# Mutating an antibody Fv against replication initiator protein A

The target was a partial sequence of replication initiator protein A from Bacillota: MNDTYNNSTNHNHSNHTNHQQTEFNNDALKFQVLEELPQQLQDYLNKFEIREIRIIKSVLLKGKKSFNNAHDTYYRLEDVEFEIVSVLKRFKAMLLQKNETIEAMQGYLMQSIKAELEEIHALNMRRQNMKQHNIFNQ

The starting antibody's heavy (HC) and light (LC) variable domains, each numbered sequentially, were: VH: EVQLVQSGAEVKKPGSSVKVSCKASGYTFTLSYMHWVRQAPGQGLEWIGEINSNRGRTKYNQKFKDRATLTVDKSTSTAYMELSSLRSEDTAVYYCARIFPPGKSGALDVWGQGTLVTVSS VL: DIQMTQSPSSVSASVGDRVTITCKASQSISNYLAWYQQKPGKSPKLLIYKASTLASGVPSRFSDSGSGTDFTLTISSLQPEDFATYFCQQYYSTRLTFGGGTKVEIK

Modelled complex:
């Protein structure tokens, strides 16, 4: 995702009705972008600007697809939604502390998502292997 | 080893409901999705819906949304499909089948043996 | 929903023949395609997933080619135990859809 919205111009029509309609339209656009994501991600990402949501969503989906390809798995974001929200909270805190932008740190976010998926998958395989081991020991 | 064992055949009258069970064994139930698929006599496979075995979230084929209810009982590793307001055209074999995301398959890799539901007066 | 169009609806073949079955998706599904074999009176059995990966225990005479929208299941040398109905299925969407099936009959 190479496009940015940094060049948008504020045309202030100085009217409460126009401000309210813009907020309703903005909320509707966020809902449209967020609706395919699991509820925990929708709830957290609603705090971001639409431009930021699109970038984060793209990184999440690409990271998930890349991970699933590499490991021959089929995780959905809903399988990992709580863990991914935790990653995003730490990422946001890092951006604020370092005064960095989401655009500049997409690679860092991608690496963070993949690392979390590695941990989750390793845990899941241990849980599954323990169940298979117990069956064989019976 | 990995098994899905379904409840027995049922004969139902039009207008009634049926609840089919699907007991899972040999794998970590909460790491999976349970899908329900039916097959009318001599016909193909028709997807009914899915349920996340951990969180209980459901998705339904639009055709069944108002009549089908999927549930799970994590303590018994059992999934349930209830179909209400039965009609003769609901006569079919009903299958449960899993998706297991941590495994080497994102498809329906294990199927139950099927449950024949016959709807007749 | 993603429509899966499967052809032919049936085929008669002899043991040893090469059999091909096609499956078309109404939109790109990448490689999220599965094939199932169903024998009379039995539940479906997974043969191929991710468009080209054989499920465990499936003989190498089964293969798939294609990606995106057009997929072909091939049985390179038909065996007596391959007499069955075959279904394709997409799982690109969580709302699963199946092809109409192809009945393979041995002459």
């Amino acid at each position: 995702m190479n496009d940015t919205y940094n060049n948008s111009t504020n045309h202030n029509h100085s009217n409460h009705t126009n401000h309210q309609q813009t907020e309703f339209n903005n909320d509707a656009l966020k809902f449209q972008v967020l609706e395919e994501l699991p509820q925990q991600l929708q709830d957290y990402l609603n705090k971001f600007e639409i431009r930021e949501i699109r970038i984060i969503k793209s990184v999440l989906l690409k990271g998930k697809k890349s991970f699933n390809n590499a490991h021959d798995t089929y995780y959905r974001l809903e399988d990992v939604e709580f863990e991914i929200v935790s990653v995003l909270k730490r990422f946001k805190a890092m951006l604020l502390q370092k005064n960095e932008t989401i655009e500049a740190m997409q690679g860092y976010l991608m690496q963070s998502i993949k690392a979390e998926l590695e941990e989750i998958h390793a845990l899941n395989m241990r849980r599954q292997n323990m169940k298979q081991h117990n069956i064989f020991n019976q | 080893e990995v098994q899905l064992v379904q409840s027995g055949a049922e004969v139902k009258k039009p207008g009634s409901s049926v609840k089919v069970s699907c007991k899972a064994s040999g794998y970590t139930f909460t790491l999976s999705y349970m899908h329900w698929v039916r097959q009318a006599p001599g016909q193909g496979l028709e997807w009914i819906g899915e349920i996340n075995s951990n969180r209980g979230r459901t998705k339904y084929n639009q055709k069944f949304k108002d009549r089908a209810t999927l549930t799970v009982d994590k303590s018994t590793s059992t999934a349930y499909m209830e179909l209400s307001s039965l009609r003769s055209e609901d006569t079919a074999v009903y299958y449960c089948a899993r998706i297991f995301p941590p495994g080497k398959s994102g498809a329906l890799d294990v199927w139950g043996q099927g449950t024949l539901v016959t709807v007749s007066s | 929903d993603i429509q899966m169009t499967q052809s032919p609806s049936s085929v008669s073949a002899s043991v040893g023949d090469r059999v091909t079955i096609t499956c078309k998706a109404s939109q790109s599904i990448s490689n999220y395609l599965a094939w199932y074999q169903q024998k009379p009176g039995k539940s479906p059995k997974l043969l191929i997933y991710k468009a080209s990966t054989l499920a465990s225990g499936v003989p190498s005479r089964f293969s798939d080619s294609g990606s995106g929208t057009d997929f072909t299941l091939t049985i390179s040398s038909l065996q007596p135990e391959d007499f069955a109905t075959y279904f394709c299925q997409q799982y690109y969407s969580t709302r699963l859809t199946f092809g109409g099936g192809t009945k393979v009959e041995i002459k």

All structures and outcomes here are a model's predictions, plausible but untested by experiment.

## Round 1: HC E50D + HC S105R

HC E50, in CDR-H2, formed a salt bridge with target R76 while lying near the like-charged target E78. HC S105, in CDR-H3, grazed target D72. The variant ranked far lower than the start, and the model could not place it reliably. The shorter aspartate may have fallen short of R76, though the bulky arginine could also have been responsible.

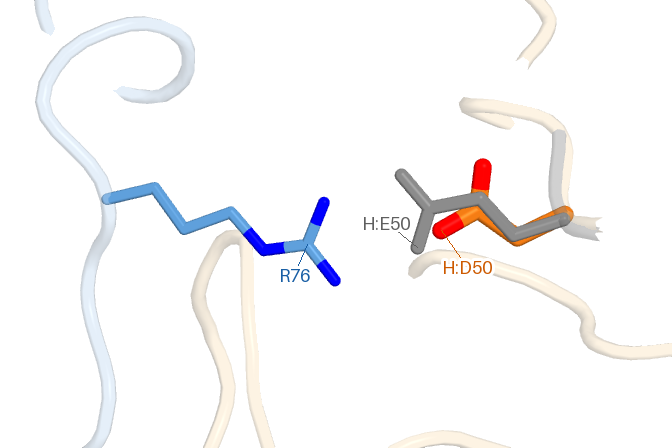
HC E50D overlaid on the earlier pose near target R76, with the old side chain gray, the new one orange and target residues blue. Throughout, dashed lines are the polar contacts of just the one model drawn; some don't hold up in repeat predictions, and the text doesn't count them.

## Round 2: HC G26W + HC G106W

HC G26 in CDR-H1 brushed target Q128 and I135, and HC G106 in CDR-H3 brushed target Y74. The calculation strongly disfavored the pair. HC W26 rested against I135, while HC W106 contacted target T73, Y74 and Y75 and hydrogen-bonded to the target D72 backbone. However, HC R55 lost its bond to the target E78 backbone. Fitting such large rings may have distorted the loops.

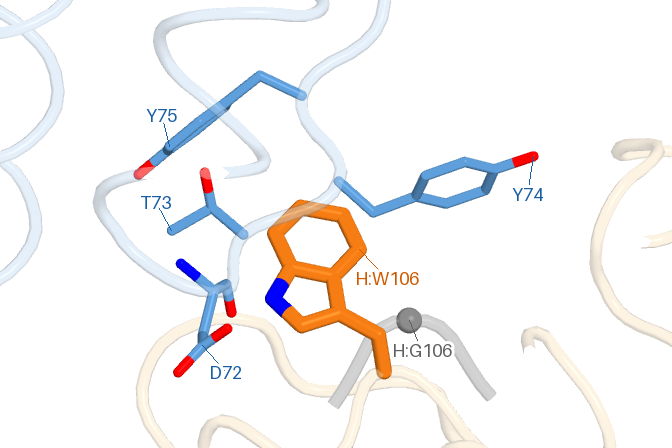
HC G106W with target D72, T73, Y74 and Y75.

## Round 3: HC S105N + HC G106N

These CDR-H3 neighbors had only marginal contact with target D72 and Y74, respectively. With two asparagines, the design ranked far lower. HC N105 found no stable partner and HC N106 lay against Y74, but HC P101 lost its hold on target Y74 and Y75, suggesting that the loop had shifted.

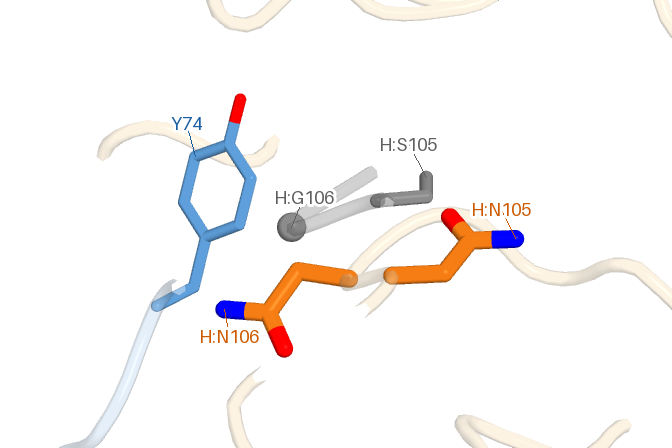
HC S105N + HC G106N with target Y74.

## Round 4: HC P101I + HC G106L

HC P101, in CDR-H3, shared a backbone hydrogen bond with target Y74 and leaned on target Y75; HC G106 hardly reached Y74. The combination was predicted to be damaging. HC I101 kept both contacts and HC L106 met target D72 and T73, but HC P102 slipped off Y75 and LC Y32 off Y74. A third setback involving HC G106 suggested that glycine's smallness or flexibility mattered there.

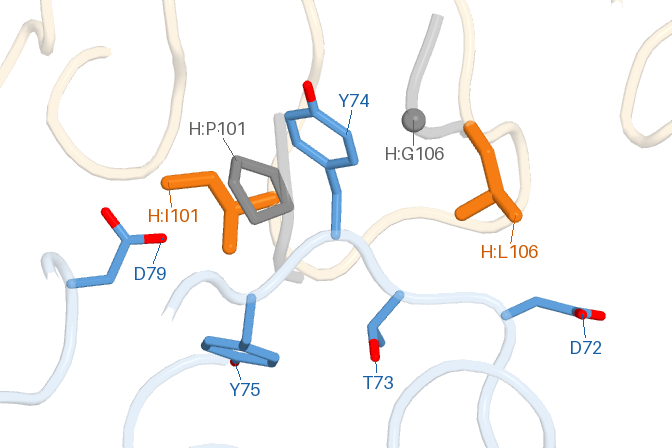
HC P101I + HC G106L with target D72, T73, Y74, Y75 and D79.

## Round 5: HC Y33Q + LC Y91F

HC Y33, in CDR-H1, lay against target R76, E78 and D79, hydrogen-bonding to both acids. LC Y91, in CDR-L3, held target Y74 through packing and a backbone hydrogen bond. This variant ranked far below the current lead and had no dependable binding geometry. Losing the HC ring seemed the likelier cause, since phenylalanine preserved the LC ring.

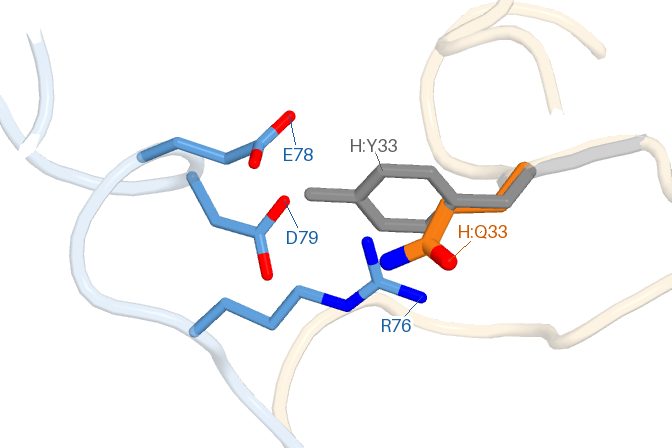
HC Y33Q overlaid on the earlier pose, with target R76, E78 and D79.

## Round 6: HC T28I + HC F100L

Both residues engaged target Q128, HC T28 (CDR-H1) by backbone and side-chain hydrogen bonds and HC F100 (CDR-H3) by packing. The calculation disfavored the change. HC I28 instead touched target R127 and K131, and HC L100 scarcely reached Q128. The looser hold on that glutamine probably explained the drop.

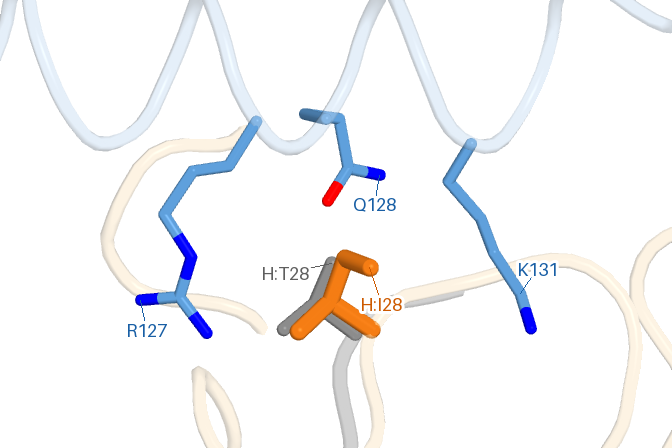
HC T28I with target R127, Q128 and K131.

## Round 7: HC E50T + HC S105G

HC E50 paired with target R76, and HC S105 sat at the edge of target D72. The mutations were predicted to be severely damaging, leaving no trustworthy pose. As in round 1, suspicion fell on the salt bridge, which neutral threonine could not form.

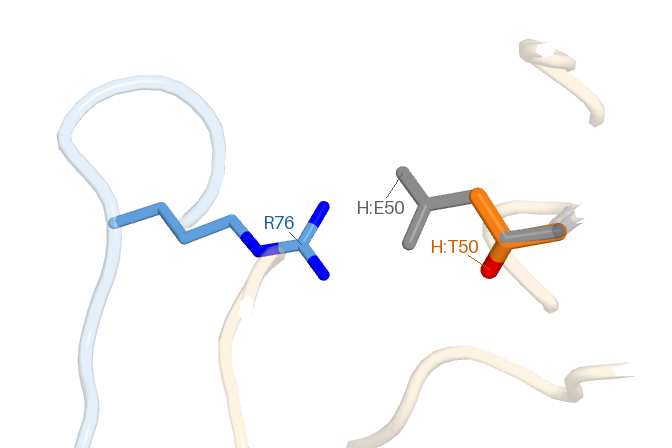
HC E50T overlaid on the earlier pose, with target R76.

## Round 8: LC K50N

LC K50, in CDR-L2, made a salt bridge with target D72. Its replacement was predicted to be tolerated, ranking about level, so the start remained the current lead. The asparagine made no lasting contact. Perhaps the bridge added little, as often happens when water competes for the charges.

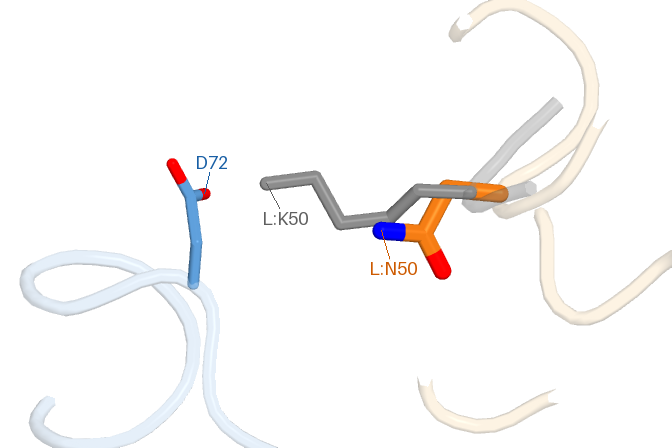
LC K50N with target D72.

## Round 9: HC K59R + HC P101I

HC K59, in CDR-H2, sat near the like-charged target R76, while HC P101 engaged target Y74 and Y75. The pair ranked higher and became the current lead. HC R59 remained near R76 but gained a salt bridge with target E78, and HC I101 preserved proline's contacts. New hydrogen bonds joined HC Y33 to R76 and HC N52 to target D79, although some packing was lost. Arginine's longer reach plausibly helped, but neither mutation was tested alone.

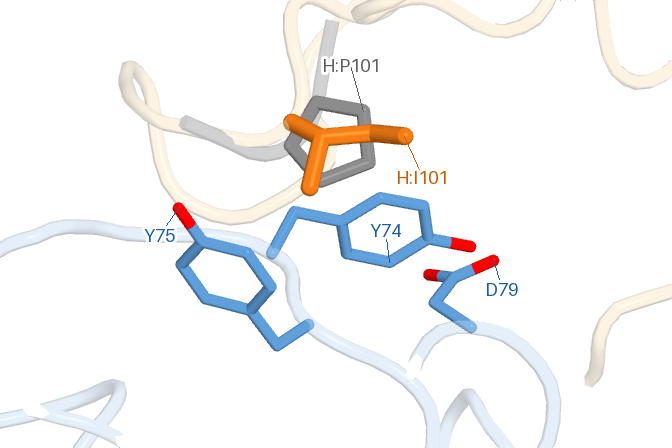
HC P101I with target Y74, Y75 and D79.

## Round 10: HC E50Y

In the current lead, HC E50 still bridged to target R76 beside target E78. Tyrosine ranked far lower, and the model settled on no convincing complex. This single mutation isolated the position's importance. With aspartate and threonine also appearing in disfavored variants, both glutamate's charge and its length seemed to matter.

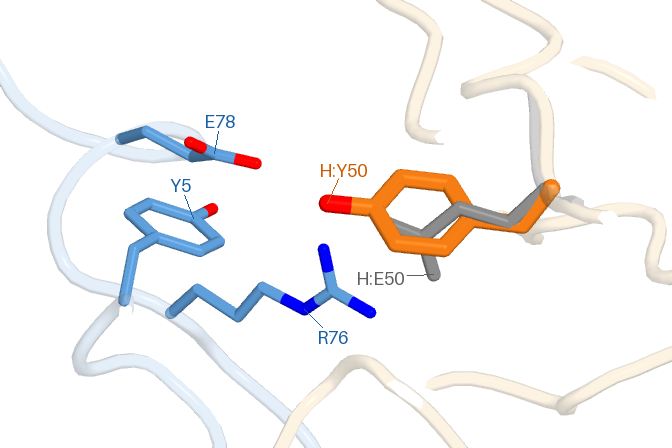
HC E50Y overlaid on the earlier pose, with target Y5, R76 and E78.

## Round 11: HC S105G

By now, HC S105 hydrogen-bonded to target D72. Glycine was favored by the calculation and carried forward. It bonded to D72 backbone to backbone, probably because its flexibility let the loop approach differently. The same mutation had appeared in round 7, pointing to HC E50T as the problem there, although the background differed.

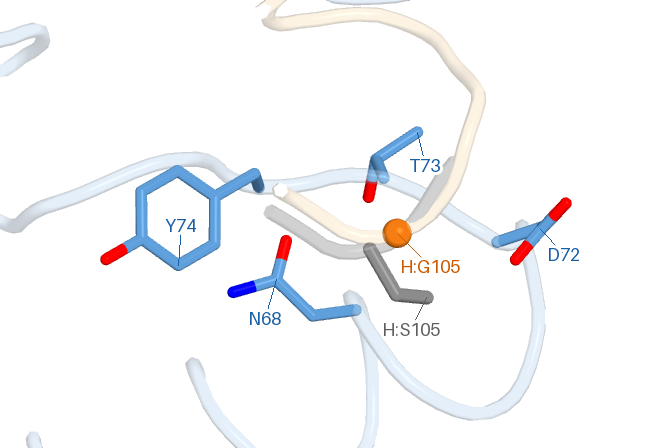
HC S105G with target N68, D72, T73 and Y74.

## Round 12: HC T28D

HC T28 hydrogen-bonded to target Q128 through both backbone and side chain. The ranking was essentially unchanged, and threonine stayed. Aspartate retained only the backbone bond, suggesting that the hydroxyl was dispensable.

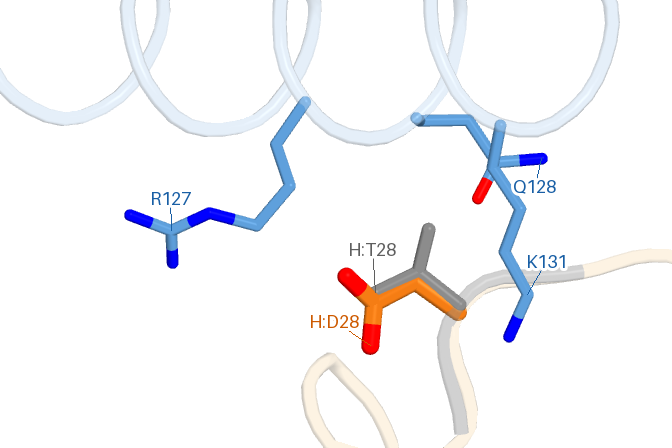
HC T28D with target R127, Q128 and K131.

## Round 13: HC Y33R + HC I101F

HC Y33 hydrogen-bonded to target R76, E78 and D79, while HC I101 held target Y74 and Y75. Strongly disfavored by the calculation, the variant could not be positioned with confidence. Arginine may have been repelled by R76, or phenylalanine may have crowded Y75.

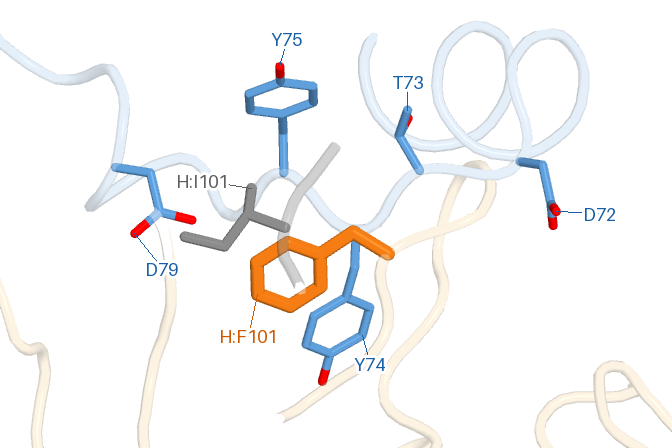
HC I101F overlaid on the earlier pose, with target D72, T73, Y74, Y75 and D79.

## Round 14: HC R59Y + HC G105I

HC R59 bridged to target E78, and HC G105 bonded to the target D72 backbone. The double mutant ranked far lower. HC Y59 only skimmed target R76 and E78, the HC I105 backbone bonded to target Y74 instead, and HC R55 lost its salt bridge with target E81. Lost charge pairing and a rearranged loop could both have contributed.

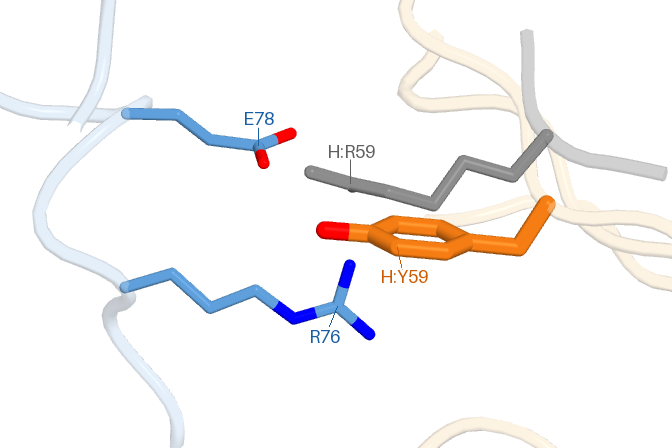
HC R59Y with target R76 and E78.

## Round 15: HC Y33R + LC Y49H

HC Y33 sat among target R76, E78 and D79, while the framework residue LC Y49 touched and hydrogen-bonded to target D72. The prediction was one of severe damage, with no reliable pose. Every variant lacking HC Y33 had ended this way, implicating that tyrosine, though each carried a second mutation.

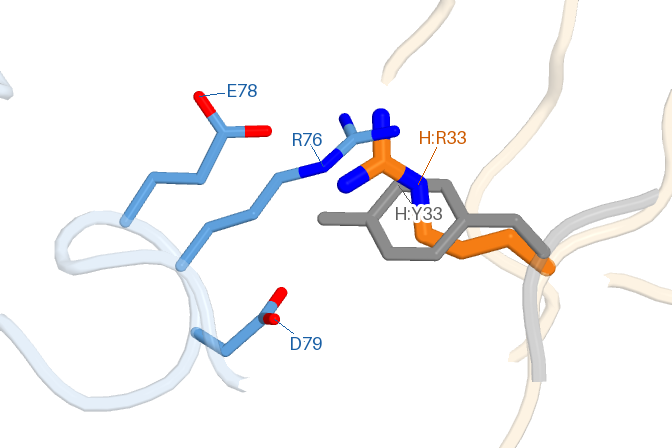
HC Y33R overlaid on the earlier pose, with target R76, E78 and D79.

## Round 16: HC I99Q + HC P102L

Within CDR-H3, HC I99 rested on target Y74 and HC P102 on target M125. The pair was predicted to be advantageous and joined the current lead. HC Q99 kept Y74 and added a hydrogen bond to target R76, while HC L102 spread across target N124, M125 and Q128. LC Y32 also regained Y74, though HC N52 lost its bond to target D79. The new polar contact, fuller packing against the helix, or both may have accounted for the gain.

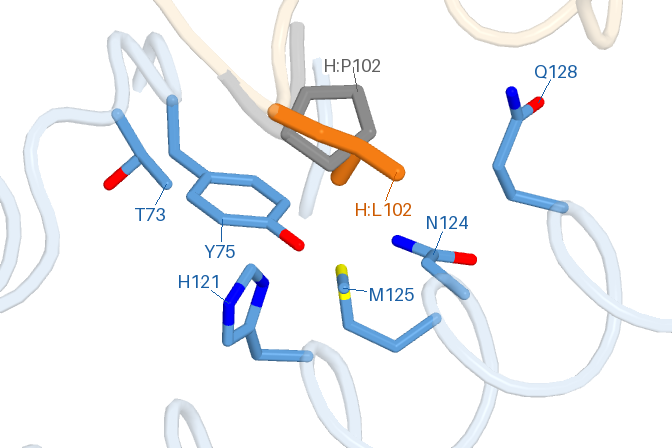
HC P102L with target T73, Y75, H121, N124, M125 and Q128.

## Round 17: HC L102F

HC L102 nestled against target N124, M125 and Q128. Phenylalanine ranked lower. It kept those contacts and added target H121, but HC K104, HC G105 and LC Y49 lost hydrogen bonds to target D72, while HC G103 gained one. The larger ring apparently pushed the loop out of register.

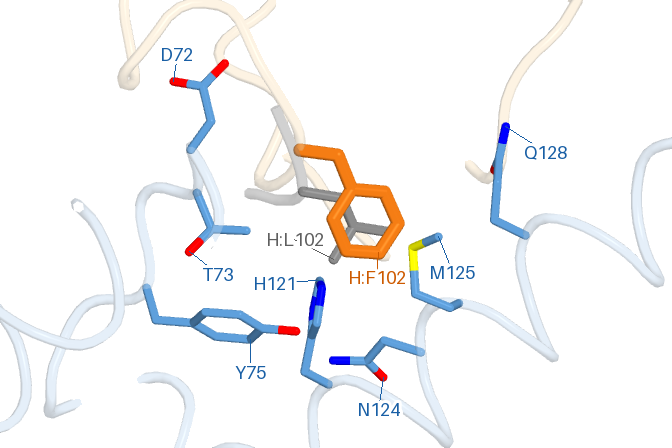
HC L102F with target D72, H121, N124, M125 and Q128.

## The final design

The best design came from round 16, carried HC K59R + HC I99Q + HC P101I + HC P102L + HC S105G, and ranked far higher than the start, with a confidently predicted interface.

Its sequences were: VH: EVQLVQSGAEVKKPGSSVKVSCKASGYTFTLSYMHWVRQAPGQGLEWIGEINSNRGRTRYNQKFKDRATLTVDKSTSTAYMELSSLRSEDTAVYYCARQFILGKGGALDVWGQGTLVTVSS VL: DIQMTQSPSSVSASVGDRVTITCKASQSISNYLAWYQQKPGKSPKLLIYKASTLASGVPSRFSDSGSGTDFTLTISSLQPEDFATYFCQQYYSTRLTFGGGTKVEIK

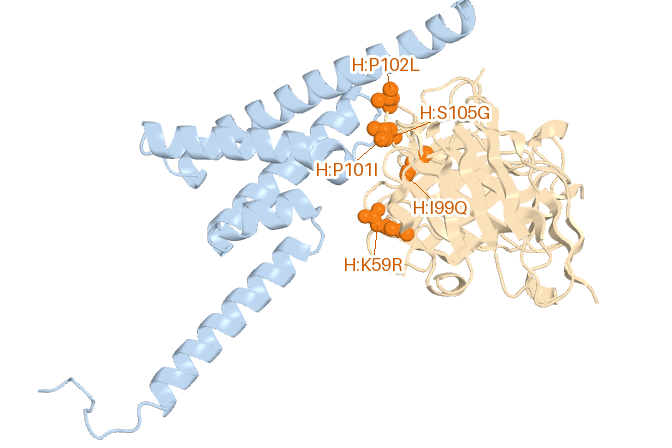
The final complex, with the target pale blue, the binder pale orange and side chains that differ from the start as orange spheres.

## What this target wants from a binder

At the target's charged patch of R76, E78, D79 and E81, the predictions favored glutamate at HC 50 opposite R76, tyrosine at HC 33 for packing and hydrogen bonds, and arginines at HC 55, 57 and 59 facing the acids.

Along the target loop from D72 to Y75, they favored backbone pairing through HC I101, K104 and G105, with LC Y32, Y49 and Y91 alongside. The best design also placed polar HC Q99 near target R76 and a medium-sized hydrophobic residue, HC L102, against the target helix, where HC T28 and F100 held target Q128.

The calculations argued against replacing HC E50 or enlarging HC L102 to phenylalanine and, from paired mutations only, against removing HC Y33 or adding bulk at HC 105 and 106. Extra contacts were no guarantee of a higher rank when they displaced existing hydrogen bonds.